# Side-chain edits in a nanobody against a Patescibacteria protein

The target is a pyridoxamine 5'-phosphate oxidase N-terminal domain-containing protein from the Patescibacteria group, and the sequence used may be just one domain of it. Its site spans strands, helices and loops, with hydrophobic surfaces alongside polar and charged ones. All structures and binding effects described here come from computation, and none is measured.

Target: MSQDFLDFLKKREPKLCVLATSSLDNQPASAVMGYAVLDDLTVICSTDKSSRKWSNLMQNPKVALVFGWGFDELNIQYHGMATLVESGDEFKKCEETYFNFHPESLEFKGIPETGYIKIKPIWTRMSDYSSDPPLIQEESFN

Starting nanobody (VHH, 114 residues): DVQLQESGGGLVQAGGSLRLSCAASGSLYHFFDVGWWRQAPGKEREFVARIMIRVGTELADSVKGRFTISIDSAENTLALQMNRLKPEDTAVYYCFADEEDGYWGQGTQVTVSS

Predicted starting complex, target first:
């Protein structure tokens, strides 16, 4: 599961997912995000720190991600915990990783007010509807 | 609220070029999606080009190779360079910016004569 999952995420174009966040009073929000993914399934998204999603994550680190939504591709549900990265060596690492996945967007490197959302998985589910019955694989993480 | 104001439209001969600009009252980099749509008389508004900030650029098939979209960070303007213009490019061109809230400009007329 993990290698097929990882290969799908690395090959998929455009490198977009849906990120769901929630405020402390349980108001959900979702948005389309650019992403990068590491071999351990850590996901990195880039956003403006003035966004609603950033404000939600400052108070509630729980997230859900969706990758793939067509019947001709894998559908992936991903529950995770976010760490907000604003400065320092971790920011530089996130930035380099992100733009390695988005090389045509290098001109956006260094924009003021940029923050990175570093997401570690708790649970994933991969669904392949190209077969009957659908192939479904789940994994939990510590 | 962000205000968007287009400029650079006008009348041009087929095969010519125009450069459209869209000035924004707030930073364009605060949005996920900035771009251009156009509307010809009697037709629906259609996608032309966009920049997904920190992700990449997309152009409609009908303008690939002819149009280029860019941001001038110093001027905080979104630009559309239109080359090898055709009469079918005649339309009102609208600047667009979106993230959590979306904004449209008032539009600028581009007319391409034979």
């Amino acid at each position: 599961m993990s290698q097929d999952f990882l290969d799908f995420l690395k090959k998929r174009e455009p490198k977009l997912c849906v990120l769901a966040t929630s405020s402390l009073d349980n108001q959900p929000a979702s948005a389309v995000m650019g992403y990068a993914v590491l071999d351990d399934l850590t996901v990195i998204c880039s956003t403006d720190k003035s966004s609603r999603k950033w404000s939600n994550l400052m108070q509630n680190p729980k997230v859900a991600l969706v990758f793939g939504w067509g019947f001709d591709e894998l559908n992936i549900q991903y529950h995770g915990m976010a760490t907000l990265v604003e400065s320092g060596d971790e920011f530089k690492k996130c930035e380099e990783t992100y733009f390695n996945f988005h090389p045509e967007s290098l001109e956006f490197k260094g924009i003021p007010e940029t923050g990175y959302i570093k997401i570690k998985p708790i649970w994933t589910r991969m669904s392949d509807y190209s077969s009957d019955p659908p192939l479904i694989q789940e994994e939990s993480f510590n | 609220d962000v205000q968007l104001q287009e400029s650079g439209g006008g009348l041009v001969q087929a095969g010519g070029s125009l450069r459209l600009s869209c000035a924004a009252s707030g930073s364009l980099y605060h949005f996920f999606d900035v771009g251009w749509w156009r509307q010809a008389p009697g037709k629906e508004r259609e996608f032309v080009a966009r920049i997904m900030i920190r992700v990449g650029t997309e152009l409609a098939d009908s303008v690939k190779g002819r149009f280029t979209i860019s941001i001038d960070s110093a001027e905080n303007t979104l630009a559309l360079q239109m080359n090898r213009l055709k009469p079918e490019d005649t339309a009102v061109y609208y600047c667009f910016a979106d993230e959590e809230d979306g904004y449209w400009g008032q539009g600028t007329q581009v007319t391409v004569s034979s």

Numbering runs sequentially along each chain and follows no antibody scheme. At the start, the nanobody's CDR1 touches target V32, D48, F108 and I111. CDR2 reaches target L16, S46, Y98, S105, F108 and T114, while CDR3 faces target S51, R52 and K53. Each design edits the template, meaning the best nanobody so far, and is compared with it.

## Design 1: F32L

Binder F32, in CDR1, rests against target V32. Changing it to leucine is predicted to be harmless but brings no gain, so the template stays. L32 only grazes target A31, V32 and K53, while binder E100 gains a salt bridge to target R52. The aromatic ring appears dispensable here.

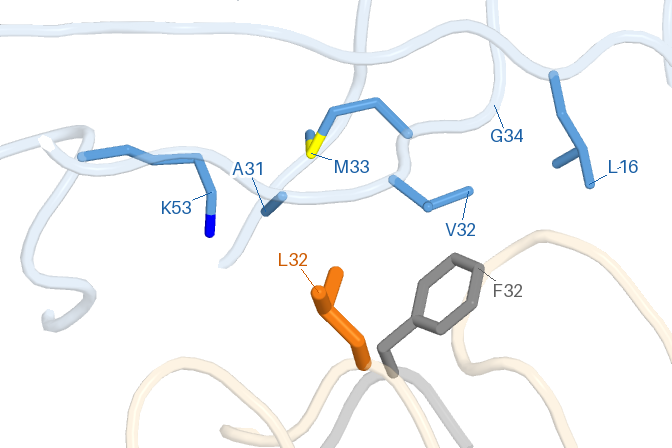
F32L near target V32, A31 and K53, with the old side chain gray, the new one orange and target residues blue. Dashes in these pictures mark polar contacts in a single prediction; the discussion ignores those that don't recur across predictions.

## Design 2: H30K

Binder H30, also in CDR1, lies against target D48. The lysine variant is a better predicted binder and becomes the template. K30 packs against the same aspartate. No salt bridge is modelled, but lysine is more reliably positive than histidine, which plausibly suits an acidic neighbor.

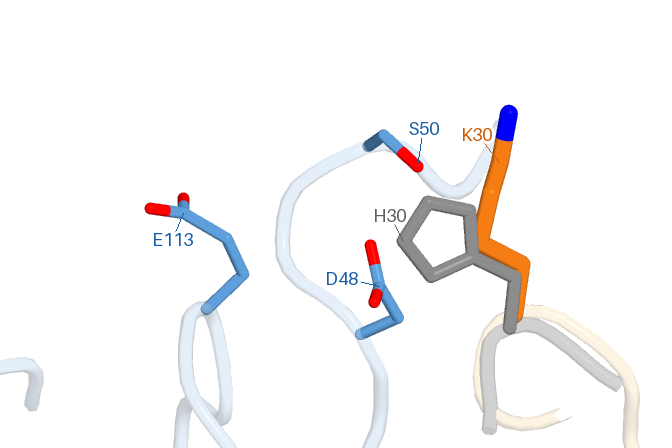
H30K with target D48, S50 and E113.

## Design 3: Y29F

Y29F removes the hydroxyl from a CDR1 ring that contacts target F108 and I111. Predicted binding is essentially unchanged, and the edit is not kept. F29 touches the same residues, suggesting that the hydroxyl adds little on this hydrophobic patch.

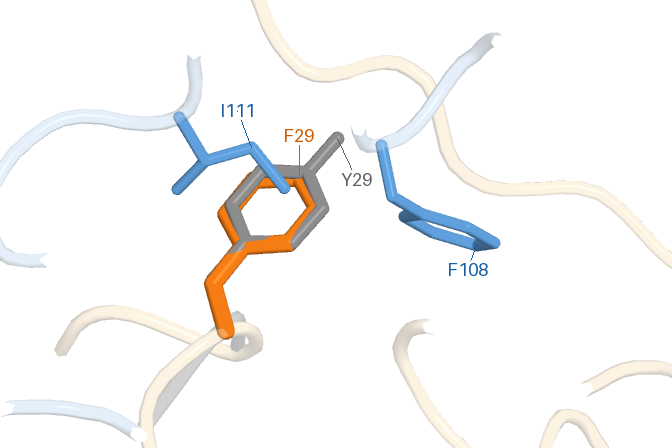
Y29F with target F108 and I111.

## Design 4: Y29L/G56E

Binder Y29 again starts against target F108 and I111, while G56, in CDR2, just brushes target S105. The pair of edits is predicted to stabilize the complex, and both enter the template.

L29 keeps the hydrophobic contacts, and framework I71 now also reaches target F108. Binder R54 trades its hydrogen bond with target T114 for one with S46 and gains packing against F99. E56 sits near the like charge of target E13, which does not explain an improvement. The smaller leucine may let the surfaces settle together, but neither edit is tested alone here.

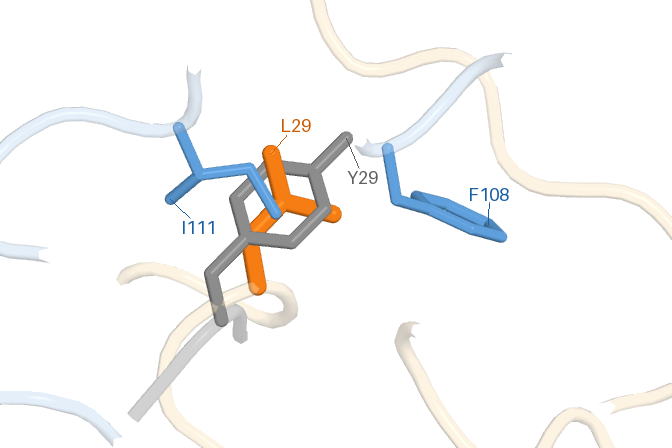
Y29L with target F108 and I111.

## Design 5: R54N/E100K

Binder R54, in CDR2, hydrogen-bonds to target S46, packs against Y98 and F99, and bonds to Y98 through its backbone. Binder E100, in CDR3, lies against target S51 and R52, hydrogen-bonds to the backbone of R52 and K53, and forms a salt bridge with K53.

The double variant is a far poorer predicted binder and is discarded. It cannot be placed reliably on the target, so its contacts are unknown. Asparagine lacks arginine's reach and lysine brings positive charge to a basic patch, so either could be responsible.

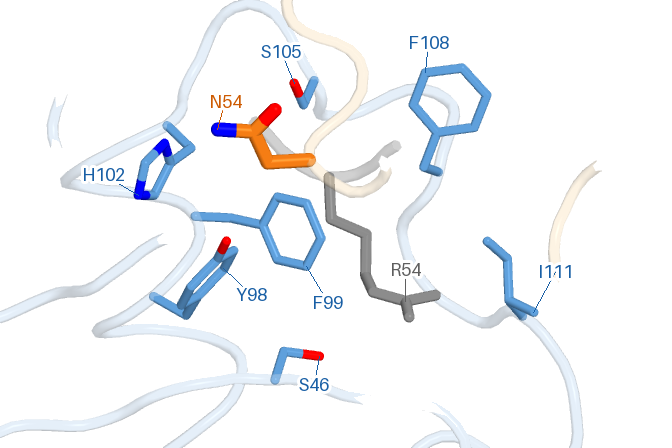
R54N, laid onto the earlier design's pose, with target residues including S46, Y98 and F99.

## Design 6: L29Y/G102L

Binder L29 contacts target F108 and I111, whereas G102, in CDR3, has no consistent partner. Together the edits are predicted to destabilize the complex, and neither is kept. Y29 touches the same patch, and L102 makes no lasting contact. Elsewhere, binder I71 leaves target F108, binder R54 shifts from target F99 toward F108 and T114, and binder E100 loses its salt bridge. This partly undoes the rearrangement of design 4, pointing tentatively to the tyrosine.

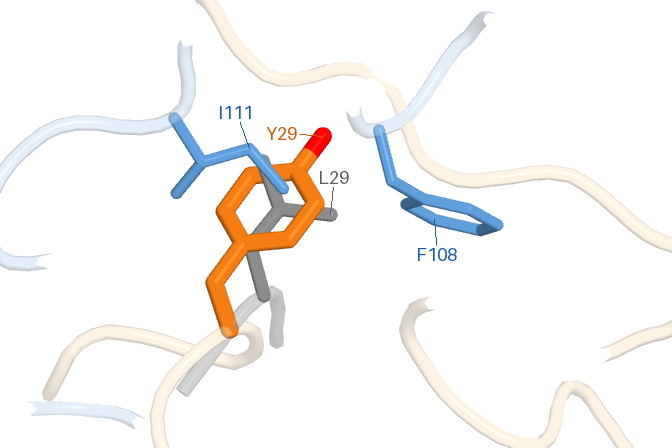
L29Y with target F108 and I111.

## Design 7: E100D

E100D shortens the CDR3 acid that touches target S51, R52 and K53 and pairs with the charge of K53. The edit is predicted to be helpful and is carried forward. D100 concentrates on target R52, combining packing, a salt bridge and a hydrogen bond to its backbone. Binder R54 also gains contact with target T47. The shorter, less flexible side chain probably holds the carboxylate in a better position.

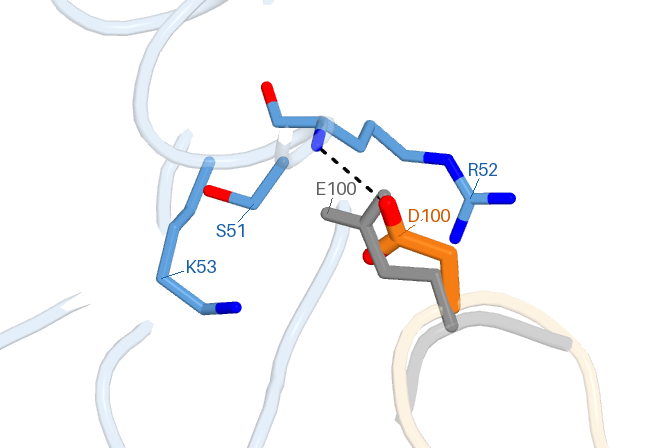
E100D with target S51, R52 and K53.

## Design 8: M52A/E56I

In CDR2, binder M52 rests on target L16, and E56 lies near target E13. These edits are predicted to destabilize the complex greatly, so the template stands. A52 has no steady partner, I56 only skims target P14 and S105, and binder R54 exchanges packing on target Y98 for I111. Lost hydrophobic contact may outweigh any relief of charge repulsion, though the two effects cannot be separated.

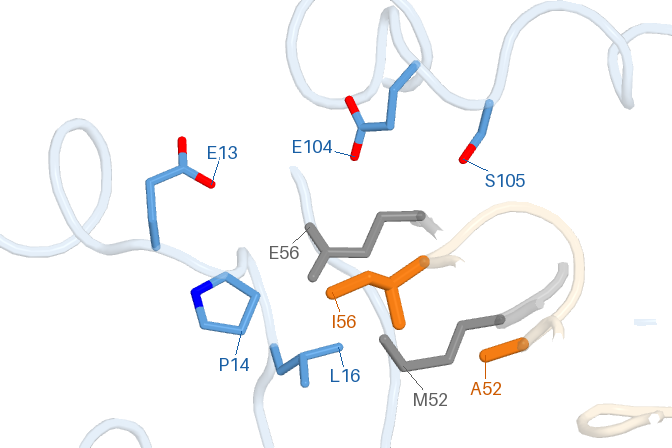
M52A/E56I with target residues including E13, P14, L16 and S105.

## Design 9: R54P/G102A

Binder R54 now packs against target T47, Y98 and F99 and hydrogen-bonds to S46 and Y98, while binder G102 has no stable contact. The variant is a poorer predicted binder and is dropped. P54 retains the backbone bond to target Y98 and touches Y98, F99 and F108, but loses S46 and T47. Since A102 remains without a partner, the missing arginine is the likelier cause.

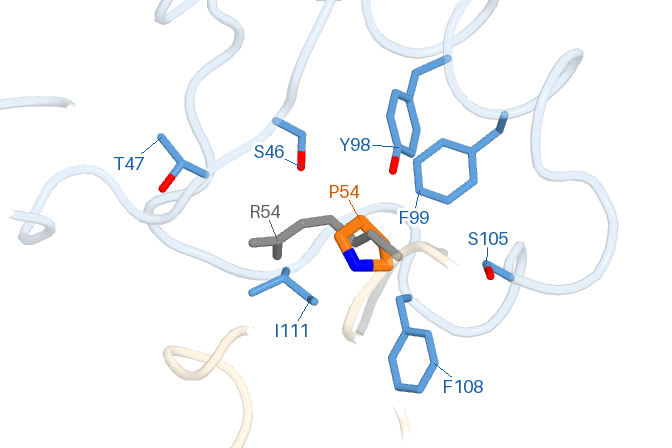
R54P with target residues including S46, T47, Y98, F99 and F108.

## Design 10: E99K

Binder E99, in CDR3, forms a salt bridge with target K53. Reversing its charge is predicted to be very harmful, and glutamate is retained. K99 hydrogen-bonds to target S50 and packs against S51, while neighboring binder D100 loses its salt bridge to target R52. A positive charge beside target R52 and K53 probably disturbs the loop's fit to this basic patch.

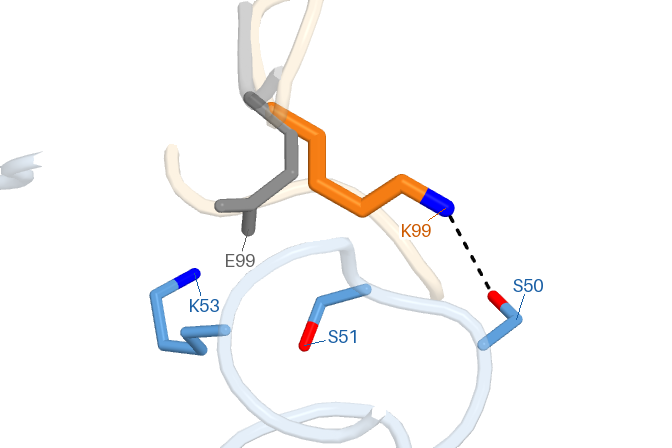
E99K with target S50, S51 and K53.

## Design 11: G102L

Binder G102, which has no regular contact with the target, is now edited alone. Leucine is predicted to be harmless, without benefit, and is not adopted. It finds no steady partner either. Although the template has since changed at position 100, this supports L29Y as the source of the loss in design 6.

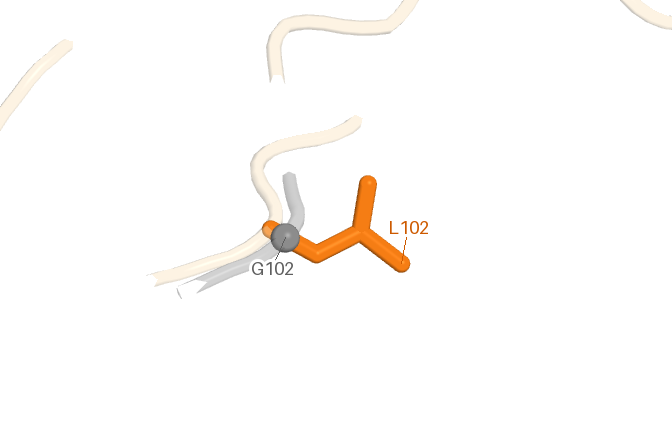
G102L, with no target residue close enough to be drawn.

## Design 12: E99L

E99L puts an uncharged side chain in place of the acid paired with target K53. The predicted stability of the complex stays about level, and the template is unchanged. L99 packs against target S51, as does binder D100, which keeps its own salt bridge. The bridge at position 99 thus seems replaceable, and the penalty in design 10 more likely arises from the added positive charge.

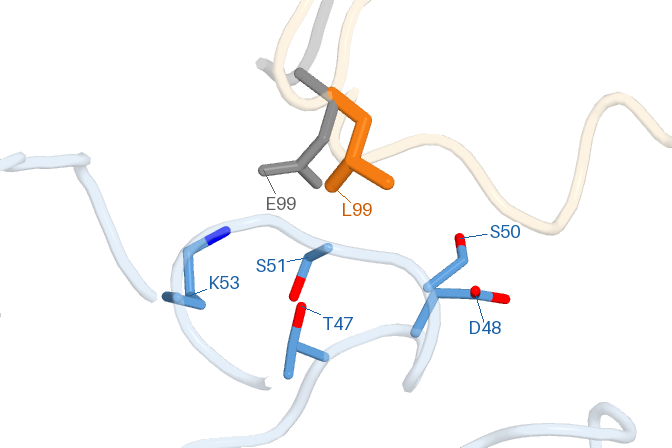
E99L with target residues including S50, S51 and K53.

## Design 13: K30R/R54A

Binder K30 lies against target D48, and binder R54 engages target S46, T47, Y98 and F99. The combination is a much poorer predicted binder and is set aside. No dependable binding arrangement emerges. K30R conserves charge whereas R54A removes most of a well-connected side chain, so the alanine is the stronger suspect, but neither edit is isolated.

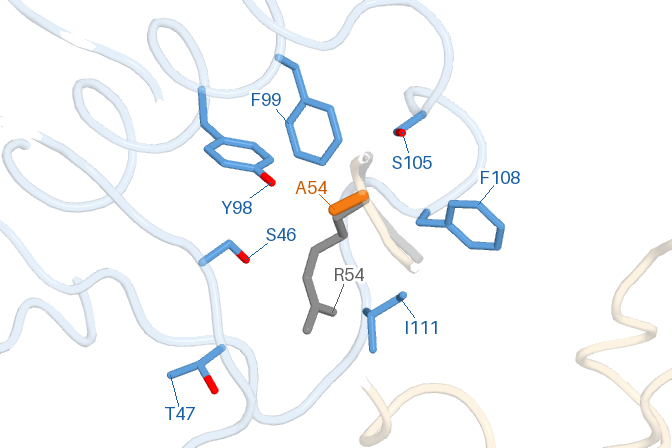
R54A with target residues including S46, T47, Y98 and F99.

## Design 14: I51L

Binder I51, in CDR2, packs against target F108. Its isomer leucine makes no appreciable difference to predicted binding, so isoleucine stays. L51 keeps the contact. Nearby, binder R54 leaves target F99, gains a hydrogen bond to T114 and takes over from binder V55 in making a backbone bond to target S105. Either branched side chain appears to serve.

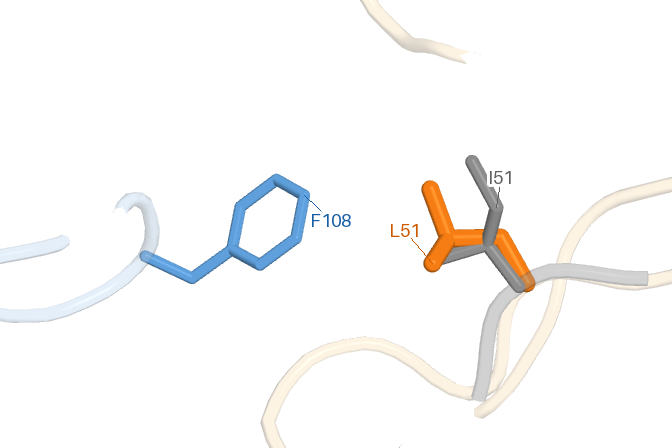
I51L with target F108.

## Design 15: L29Y/D100E

Binder L29 sits on target F108 and I111, and binder D100 is paired with target R52. Restoring both starting residues is predicted to destabilize the complex strongly, and the template is retained. Y29 touches the same patch, while E100 moves its salt bridge to target K53. Binder I71 loses target F108, and binder R54 loses target T47 and F99 while regaining T114. Designs 6 and 7 suggest that both reversions contribute.

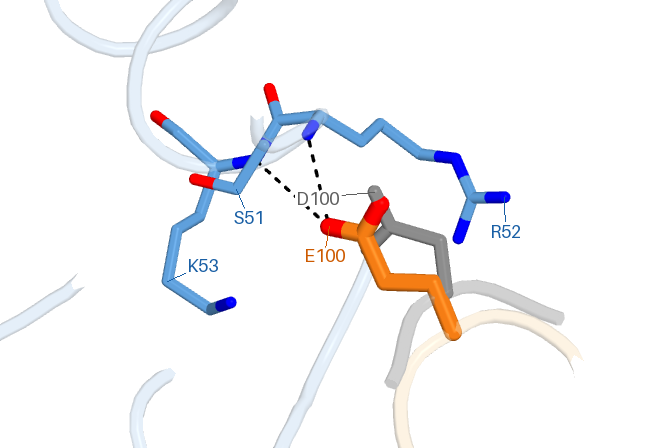
D100E with target S51, R52 and K53.

## Design 16: R54L

This single edit replaces the arginine that hydrogen-bonds to target S46 and packs against T47, Y98 and F99. It is predicted to be harmful and is not kept. Like proline, L54 preserves the backbone bond to target Y98 and contacts Y98, F99 and F108, but loses S46 and T47. Hydrophobic packing apparently cannot replace arginine's long reach and polar tip.

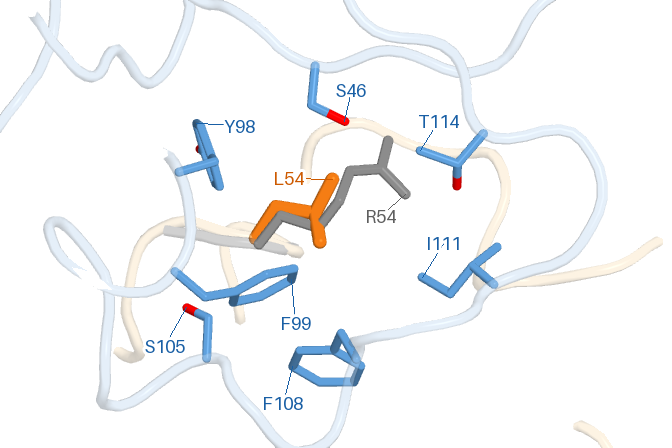
R54L with target residues including S46, Y98, F99 and F108.

## Design 17: K30G

K30G removes the CDR1 side chain that lies against target D48. The result is a far poorer predicted binder, and lysine remains. G30 hardly reaches the aspartate. Lost packing and lost charge complementarity probably both matter, and glycine may also loosen the loop.

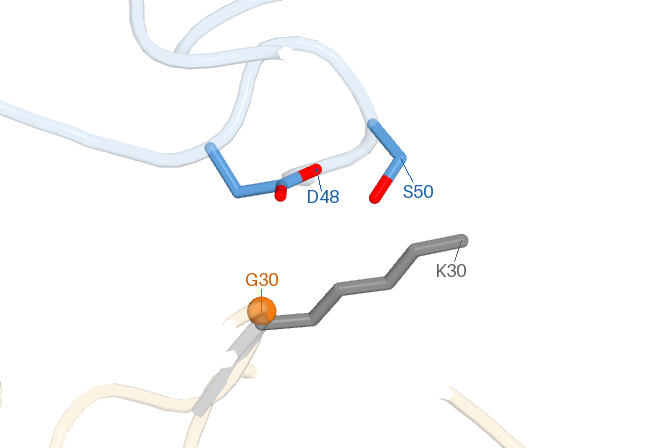
K30G with target D48 and S50.

## Design 18: L29E

Binder L29, in contact with target F108 and I111, becomes glutamate. The edit is predicted to destabilize the complex and is not adopted. E29 still touches target I111 but loses F108. A carboxylate is likely a poor match for a patch that accepts leucine, phenylalanine and tyrosine.

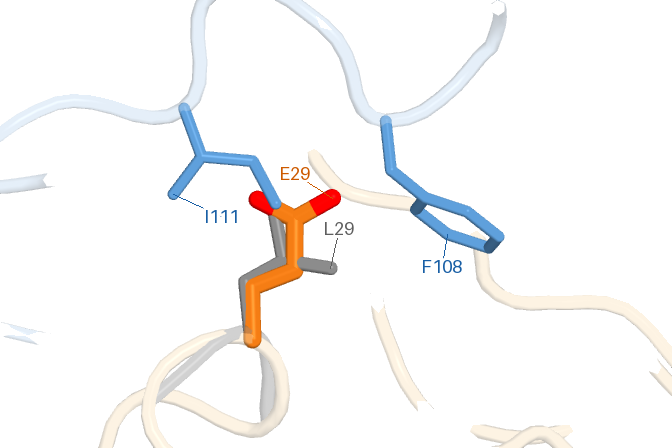
L29E with target F108 and I111.

## The final nanobody: Y29L/H30K/G56E/E100D

Design 7 is the best overall. It is a much better predicted binder than the starting nanobody, although its modelled interface carries only moderate confidence.

Final sequence: DVQLQESGGGLVQAGGSLRLSCAASGSLLKFFDVGWWRQAPGKEREFVARIMIRVETELADSVKGRFTISIDSAENTLALQMNRLKPEDTAVYYCFADEDDGYWGQGTQVTVSS

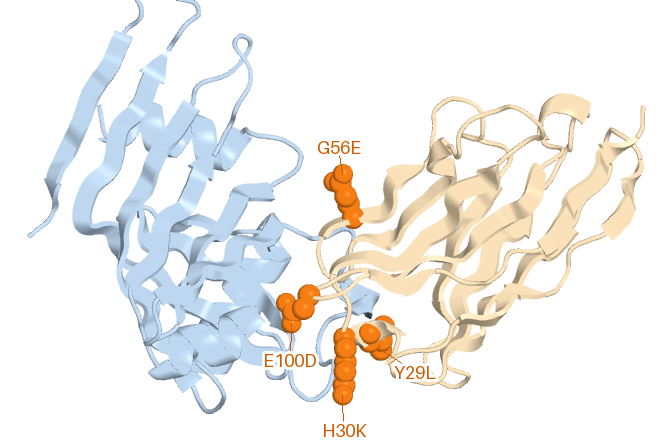
The whole final complex, with the target pale blue, the binder pale orange and the side chains that differ from the start as orange spheres.

## What the predictions favor at this site

Binder positions 29, 30, 54 and 100 give the clearest guidance. The predictions favor a hydrophobic residue at 29 against target F108 and I111, with leucine apparently preferable to tyrosine. They favor lysine at 30 beside target D48, and arginine at 54, which combines packing on target Y98 and F99 with a hydrogen bond to S46. At 100 they favor aspartate, whose short acidic side chain engages both the charge and the backbone of target R52.

Binder I51, I53 and I71 add hydrophobic contact around target F108, and binder M52 and V55 cover target L16. Of these, only I51 is edited alone, and it tolerates leucine. Leucine is also accepted at binder positions 32, 99 and 102. The value of binder E56 is unresolved, because it only ever changes alongside another edit.

The predictions argue against an acid at 29, glycine at 30 and positive charge facing target R52 and K53, shown most directly at binder position 99. They also discourage replacing binder R54 or making M52A/E56I together.